Designing a minibinder against a bacterial GCN5-related N-acetyltransferase

Target sequence: MNIIDLSAEPEHIPTLAAWHHQEWAYLNPGGTLADRMNRMQGYLSKGLVPSTFVFKQDGQLAGSAALLASDMDTRPRLTPWLASVFVAPPFRRQGIGGELVRHVMSRAKLGGIETLYLFTPDQQAFYEKLGWQMLSREAYRGAVVTVMQARLQAR

Starting binder, 78 residues: HNEEDSEEARELRRELRIVREMMRVVERMMKAVRREMERSGNEDPDLSALYKALMFIMAALMMIKIRLERRLRRAEAQ

A model of the two together, with the target as the first chain:
Amino acid sequence: MNIIDLSAEPEHIPTLAAWHHQEWAYLNPGGTLADRMNRMQGYLSKGLVPSTFVFKQDGQLAGSAALLASDMDTRPRLTPWLASVFVAPPFRRQGIGGELVRHVMSRAKLGGIETLYLFTPDQQAFYEKLGWQMLSREAYRGAVVTVMQARLQAR
Amino acid sequence: HNEEDSEEARELRRELRIVREMMRVVERMMKAVRREMERSGNEDPDLSALYKALMFIMAALMMIKIRLERRLRRAEAQ
Repeated sequence: MNIIDLSAEPEHIPTLAAWHHQEWAYLNPGGTLADRMNRMQGYLSKGLVPSTFVFKQDGQLAGSAALLASDMDTRPRLTPWLASVFVAPPFRRQGIGGELVRHVMSRAKLGGIETLYLFTPDQQAFYEKLGWQMLSREAYRGAVVTVMQARLQAR
Repeated sequence: HNEEDSEEARELRRELRIVREMMRVVERMMKAVRREMERSGNEDPDLSALYKALMFIMAALMMIKIRLERRLRRAEAQ
């Protein structure tokens, strides 16, 4: 009830794009807010990959998570990805991030996806509590990130 | 040692109120344009261009709001 597909309410794209740009611009040098908004519009489809989900609480947009075909351009063989996991500061530490991540994992599992990937500069422990495992730590776009995976089916 | 608002915090709250009102107006405009786009079967390039422009303005306002909110938190934390 609190999580909806962004395609149902695309008017949230500017807010999400601003949040994501502010949070991750350093990982996308030369990327603009307009570029991010255009990518998000292109992600609106009837299919599972790509898709973006938003969490709303009391009519307020609280967070997002996305399921994308690609994310790290240095890892083209890894697909698909959990990406753009964000919770707005007033809504943090209320379990919303975990709900969004579990929602994407559930949708991916039902869609027959066997393994999801993500990378994170600083949230390894959060994802480990949700069942993700570290694959590597590596330099990416001037930061050290942890690449992680989650096996959805072979359990 | 009271924790009354500083003059900076009061000014930032006023600026945030203005930005939030601008965002409400732009959101209303976006909804109206989207409805008109749907009536035209999403084939009017002028309406599509207007909707994209409004999305860009909203994103800029949100970035301003985020920066003001950060400044306000710092001012209130003293």

The site is a mostly helical patch near the acetyltransferase's N-terminus, with nonpolar Ile13, Pro14, Ala18, Leu33, Ala34 and Met37 among polar residues such as Glu11, Thr15, His21 and Gln22. The binder's second helix lies against it through Met55, Phe56, Met58, Ala59, Met62, Met63 and Ile66, while Arg34 in its first helix forms a salt bridge with target Glu11.

All structures and changes in binding described here come from computation, and none has been checked by experiment. Each variant is built from and compared with the reference, meaning the best design so far.

1. Q: What does F56I/M63D do in the binder's second helix? A: The pair is predicted to impair binding and is dropped. In the reference, Phe56 rests on target Ala34 and Met37, and Met63 on target Ala18, His21 and Leu33. The variant cannot be placed reliably. Burying aspartate's charge on a largely nonpolar patch is a plausible cost, but the two effects are not separated.

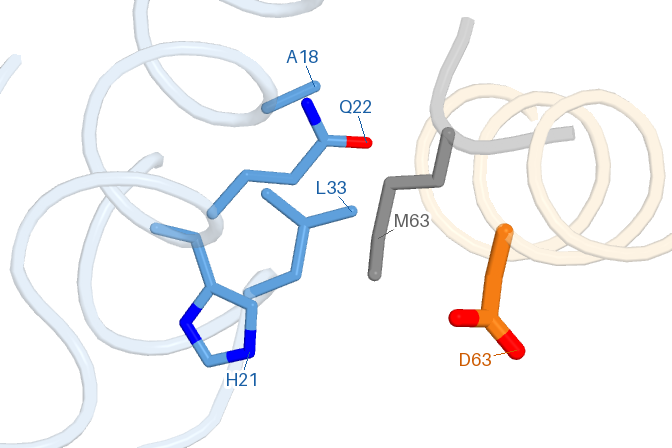
M63D, with the old side chain gray, the new one orange, and target Ala18, His21, Gln22 and Leu33 blue. Here and below, any dashes link polar atoms that lie close in one sampled model; the text goes by what most predictions agree on, which may be fewer bonds.

2. Q: How does F56L fare on its own? A: It is predicted to be harmless but offers no gain, so the reference stands. Leucine covers target Ala34 and Met37 as phenylalanine does, suggesting that this contact does not require an aromatic ring.

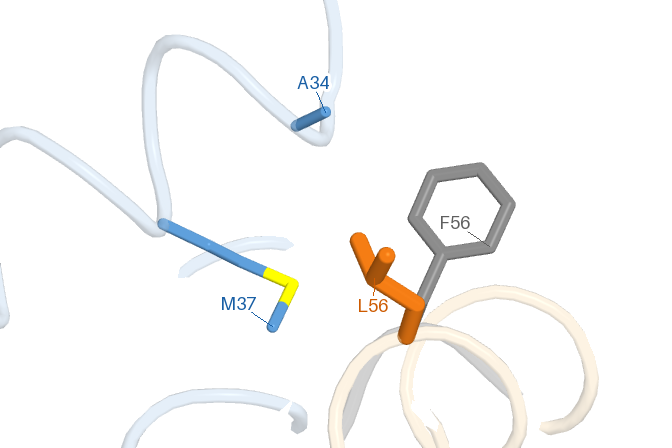
F56L beside target Ala34 and Met37.

3. Q: What about M55F, one position earlier? A: Predicted binding stays about the same, and Met55 is retained. The ring keeps methionine's contacts with target Ile13, Pro14 and Gln41 and adds Met37. However, binder Ala59 loses target Pro14, and binder Met63 loses Ala18 and His21, so gains and losses may cancel.

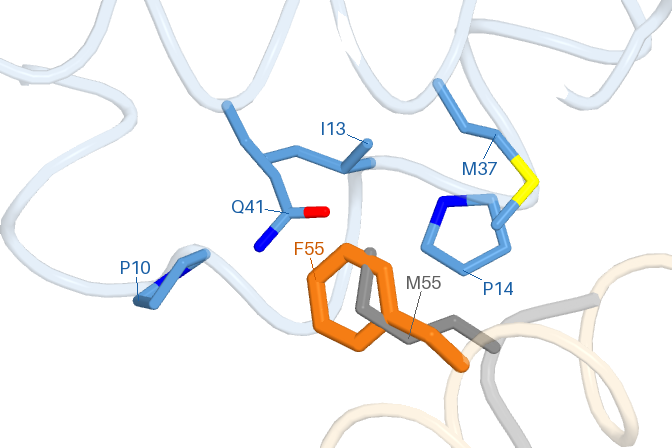
M55F among target Pro10, Ile13, Pro14, Met37 and Gln41.

4. Q: What follows from A59Q/I66R, also in the second helix? A: These substitutions are predicted to diminish binding and are not kept. Binder Ala59 sits against target Pro14, Leu33 and Met37, and Ile66 against target Gln22. No dependable arrangement emerges for the variant. Glutamine may be too large and polar for alanine's niche, though the arginine could also be responsible.

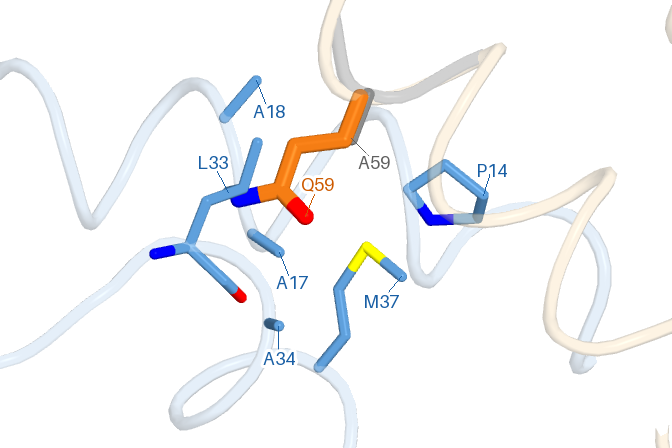
A59Q laid onto the earlier design's pose, near target Pro14, Ala18, Leu33 and Met37.

5. Q: How does R34L, in the first helix, affect the design? A: It is predicted to be harmful, so Arg34 stays. Leucine has no positive charge to sustain the salt bridge with target Glu11. That loss is the likely cause, although the variant's position on the target is uncertain.

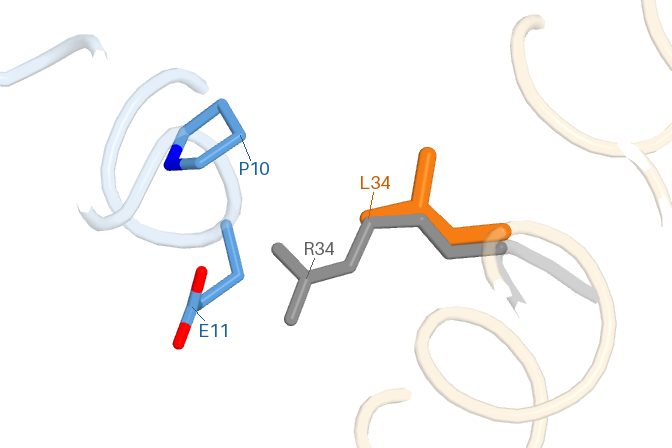
R34L next to target Pro10 and Glu11.

6. Q: What happens with R70K, further along the second helix? A: Little change in binding is predicted, and the reference is unchanged. Both side chains are positively charged, and each only grazes target Gln22.

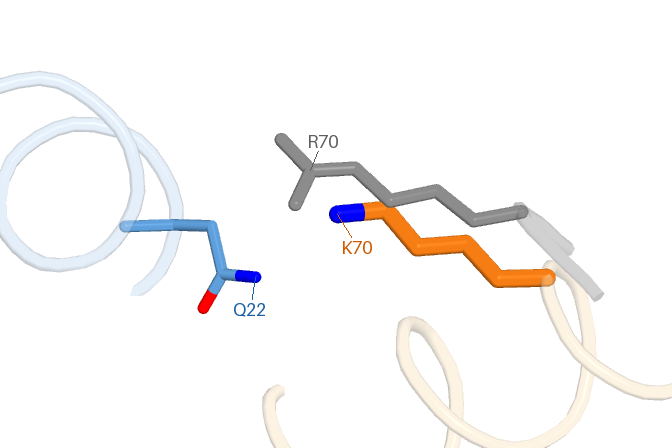
R70K near target Gln22.

7. Q: What is the effect of M23K in the first helix? A: It is predicted to improve binding, and this variant becomes the reference. Neither methionine nor lysine holds a lasting contact with the target here, and binder Met55 loses its contact with target Gln41. The contacts do not explain the gain.

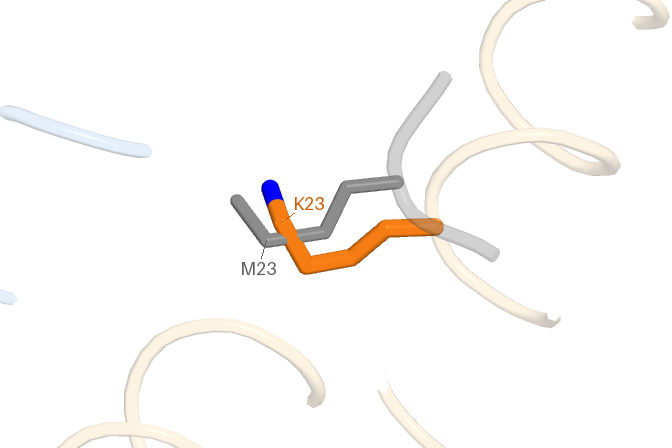
M23K, with no target residue close enough to draw.

8. Q: How does E27F/M63F, with a substitution in each helix, fare? A: The pair is predicted to boost binding greatly and is carried forward. Glu27 has no regular partner, whereas Phe27 lies against target Glu11 and His12. Phe63 keeps target Leu33 but, in this model, lacks methionine's contacts with Ala18 and His21. Binder Lys23 now hydrogen-bonds to target Thr15, and binder Met30 settles on Glu11 and Pro14, while binder Ala59 and Ile66 lose Pro14 and Ala18, respectively. Replacing a negative charge near target Glu11 with a broad ring plausibly draws the first helix into the interface, but the gain belongs to the pair.

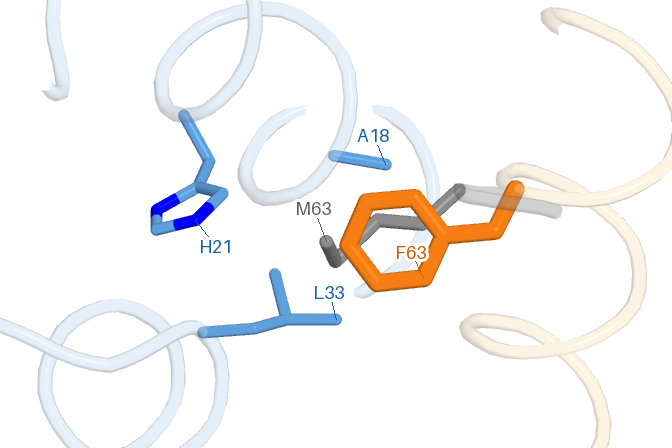
M63F with target Ala18, His21 and Leu33.

9. Q: What does I57T do in the second helix? A: It is predicted to be neutral and is not adopted. Although its neighbors in the sequence touch the target, position 57 makes no consistent contact as either isoleucine or threonine.

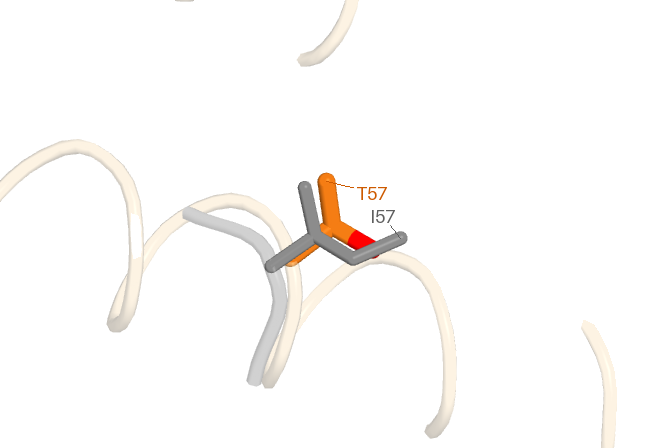
I57T, with no target residue within drawing distance.

10. Q: What comes of F56Y? A: Binding is predicted to hold level, so Phe56 remains. Tyrosine meets the same target residues, Ala34 and Met37. Since leucine also serves here, a sizeable nonpolar surface seems sufficient, and the hydroxyl adds nothing evident.

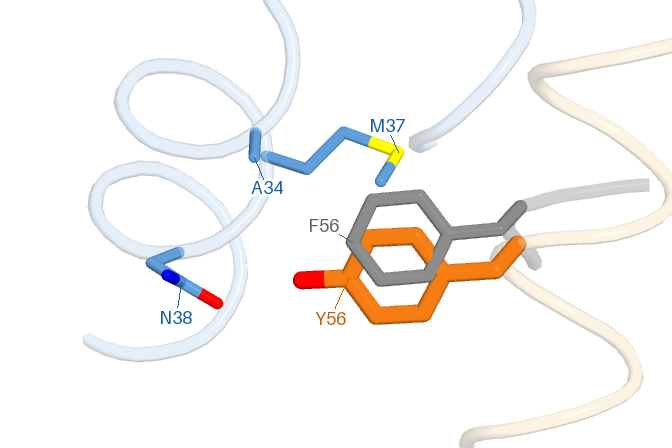
F56Y beside target Ala34, Met37 and Asn38.

11. Q: How does the design respond to M62T in the second helix? A: The substitution is predicted to be helpful and joins the reference. Met62 lies against target Thr15, Ala18 and Trp19. The shorter threonine gives up Trp19, but stays against Thr15 and Ala18 and adds a hydrogen bond to Thr15. That polar match may outweigh the losses elsewhere: binder Lys31 no longer packs against target Glu9, binder Tyr51 loses its hydrogen bond to Glu11, and binder Ala59 leaves Met37.

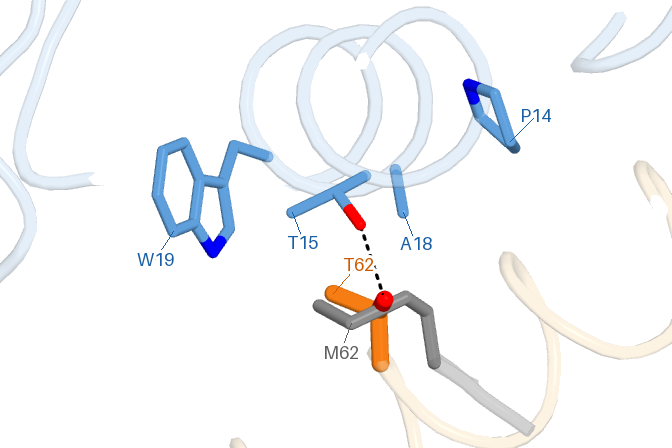
M62T among target Pro14, Thr15, Ala18 and Trp19.

12. Q: What about R71Q, late in the second helix? A: No real shift in binding is predicted, and Arg71 is retained. Neither residue engages the target steadily, so this charge appears to matter little to the interface.

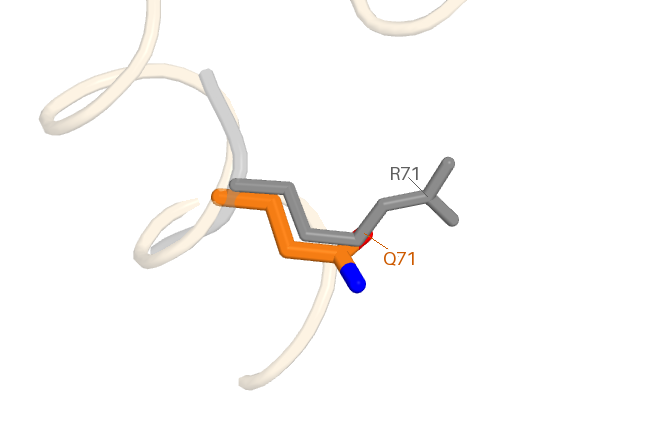
R71Q, with no target residue near enough to show.

13. Q: What results from M30Y/R70L? A: The variant is predicted to impair binding severely and is set aside. Met30 spans target Glu11 and Pro14, but Tyr30 reaches only Glu11. Binder Phe27 comes away from target Glu11 and His12, and binder Lys23 loses its hydrogen bond to Thr15, although binder Ala59 gains Pro14, Leu33 and Met37. Leu70 merely brushes target Gln22, as arginine does. The likelier cause is therefore the bulky tyrosine displacing the first helix, though it is not tested alone.

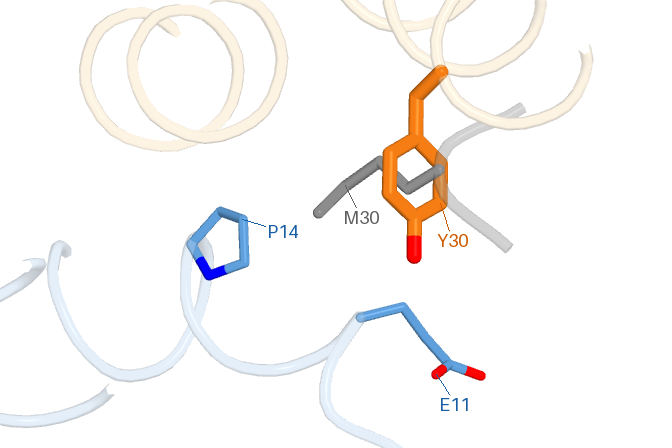
M30Y next to target Glu11 and Pro14.

14. Q: What does F27H/F63L do? A: It is predicted to diminish binding sharply, and the reference keeps both phenylalanines. Phe27 covers target Glu11 and His12, whereas His27 finds no stable partner. Phe63, which in the current reference touches target Ala18, His21 and Leu33, gives way to a leucine on His21, Gln22 and Leu33. Binder Ala59 again gains target Pro14, Leu33 and Met37, while binder Lys23 loses Thr15 and binder Met30 loses Glu11 and Pro14. Extra packing by the second helix apparently cannot make up for a disengaged first helix.

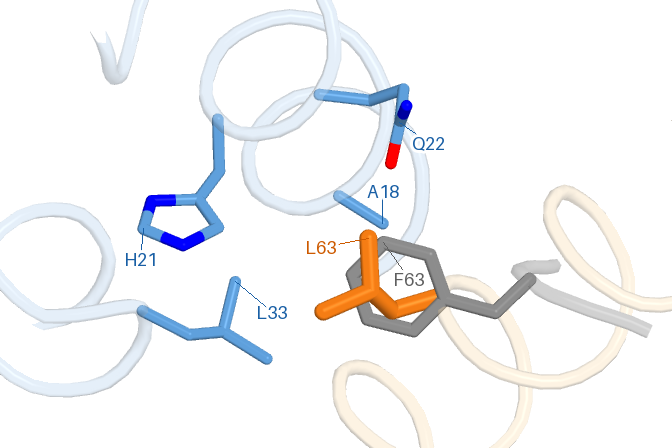
F63L with target Ala18, His21, Gln22 and Leu33.

15. Q: And how does F27H fare alone? A: It is predicted to be harmful, though less so than the pair, and is not kept. Histidine retains target Glu11 but loses His12, and the salt bridge between binder Lys31 and target Glu9 disappears. The larger, less polar phenylalanine ring seems to fit this surface better. The comparison also suggests that F63L adds to the damage in the previous variant.

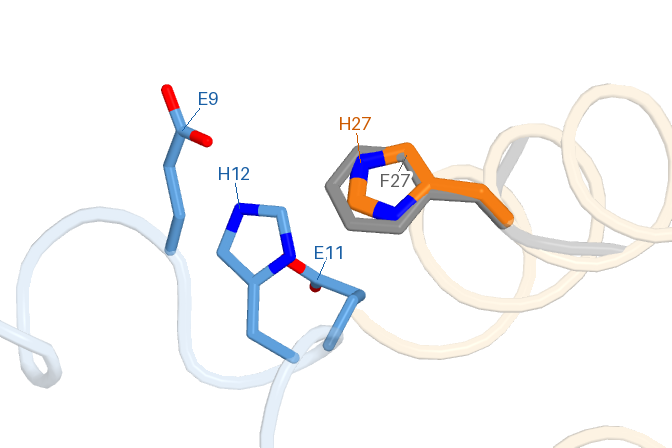
F27H near target Glu9, Glu11 and His12.

16. Q: What is the effect of D46A, early in the second helix? A: It is predicted to leave binding much as it is, so the reference stands. Neither aspartate nor alanine has a persistent contact with the target.

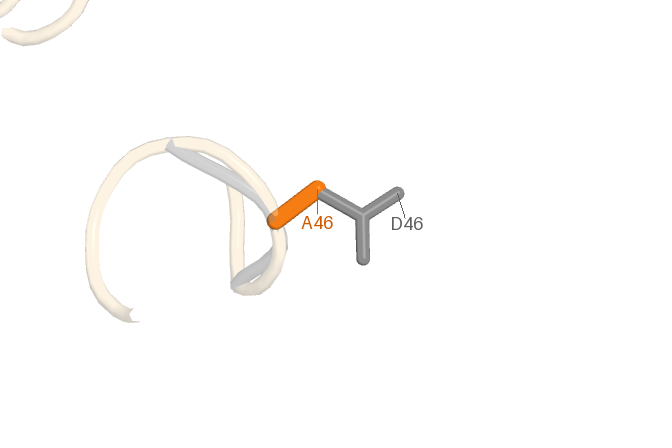
D46A, with no target residue close enough to appear.

17. Q: What happens with R70G? A: It is predicted to be harmless, without a gain to carry forward. Removing the side chain ends a glancing contact with target Gln22. With lysine and glycine both tolerated, that contact seems dispensable.

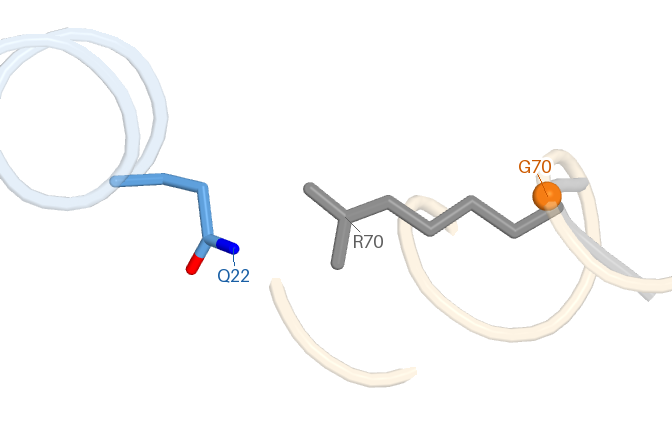
R70G beside target Gln22.

18. Q: How does A75V, near the binder's C-terminus, fare? A: Predicted binding is essentially unchanged, and Ala75 stays. Alanine makes no sustained contact with the target, and the larger valine creates none.

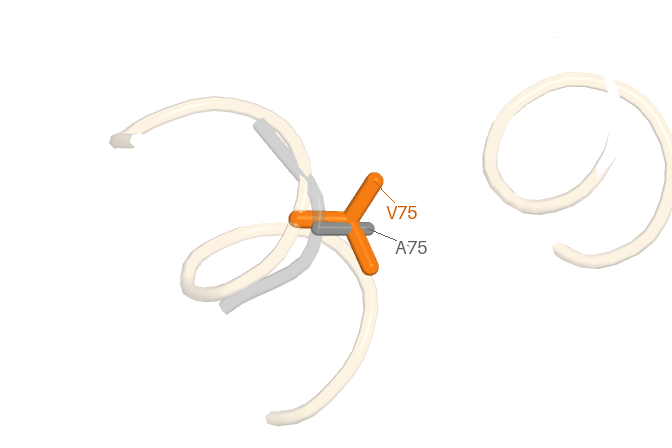
A75V, with no target residue in drawing range.

19. Q: What follows from R34E/K52A? A: The pair is predicted to be very harmful and is discarded. Arg34 rests on target Pro10 and Glu11 and forms the salt bridge with Glu11, while binder Lys52 has no steady partner. The variant yields no trustworthy binding geometry. Glutamate would be expected to repel target Glu11, which fits the loss predicted for R34L, but a contribution from K52A cannot be excluded.

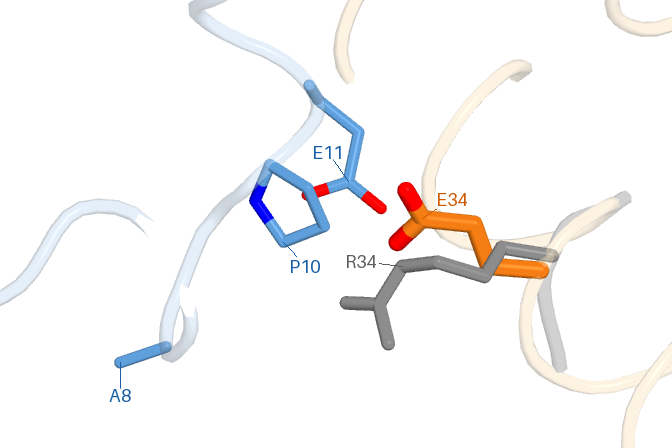
R34E laid onto the earlier design's pose, with target Ala8, Pro10 and Glu11.

The best design overall carries M23K/E27F/M62T/M63F. It is predicted to bind far better than the starting design, and its interface is modelled with confidence.

Final sequence: HNEEDSEEARELRRELRIVREMKRVVFRMMKAVRREMERSGNEDPDLSALYKALMFIMAALTFIKIRLERRLRRAEAQ

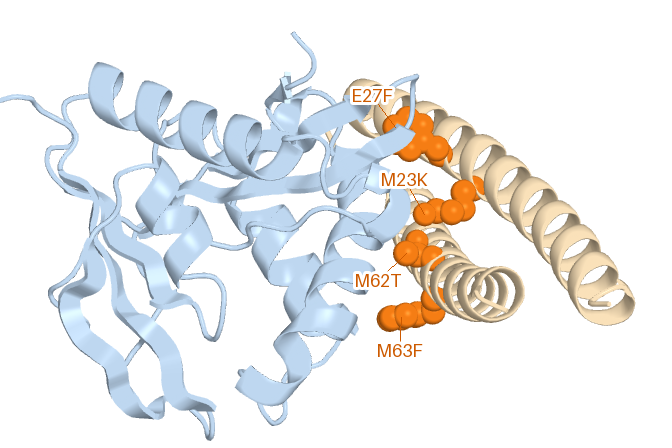
The whole final complex, with the target pale blue, the binder pale orange and the side chains that differ from the start as orange spheres.

The predictions favor a binder that engages this target with both helices. On the first, they favor positively charged Arg34 opposite target Glu11, the nonpolar ring of Phe27 over Glu11 and His12, and flexible Met30 against Glu11 and Pro14. Binder Lys31 adds a salt bridge to target Glu9, and binder Lys23 a hydrogen bond to Thr15.

On the second helix, they favor mostly nonpolar side chains: Met55 and Met58 around target Pro14, Phe63 on target Ala18, His21 and Leu33, and Ile66 on target Trp19. Position 55 also accepts phenylalanine, and position 56 takes phenylalanine, leucine or tyrosine against target Ala34 and Met37. At position 62, a small threonine that hydrogen-bonds to target Thr15 is preferred to methionine.

The predictions argue against losing the positive charge at binder position 34 or placing histidine at 27. On the weaker evidence of paired substitutions, they also discourage tyrosine at 30, glutamine at 59 with arginine at 66, and aspartate or leucine at 63. The single substitutions at 46, 57, 70, 71 and 75, which have little or no contact with the target, offer no predicted gain.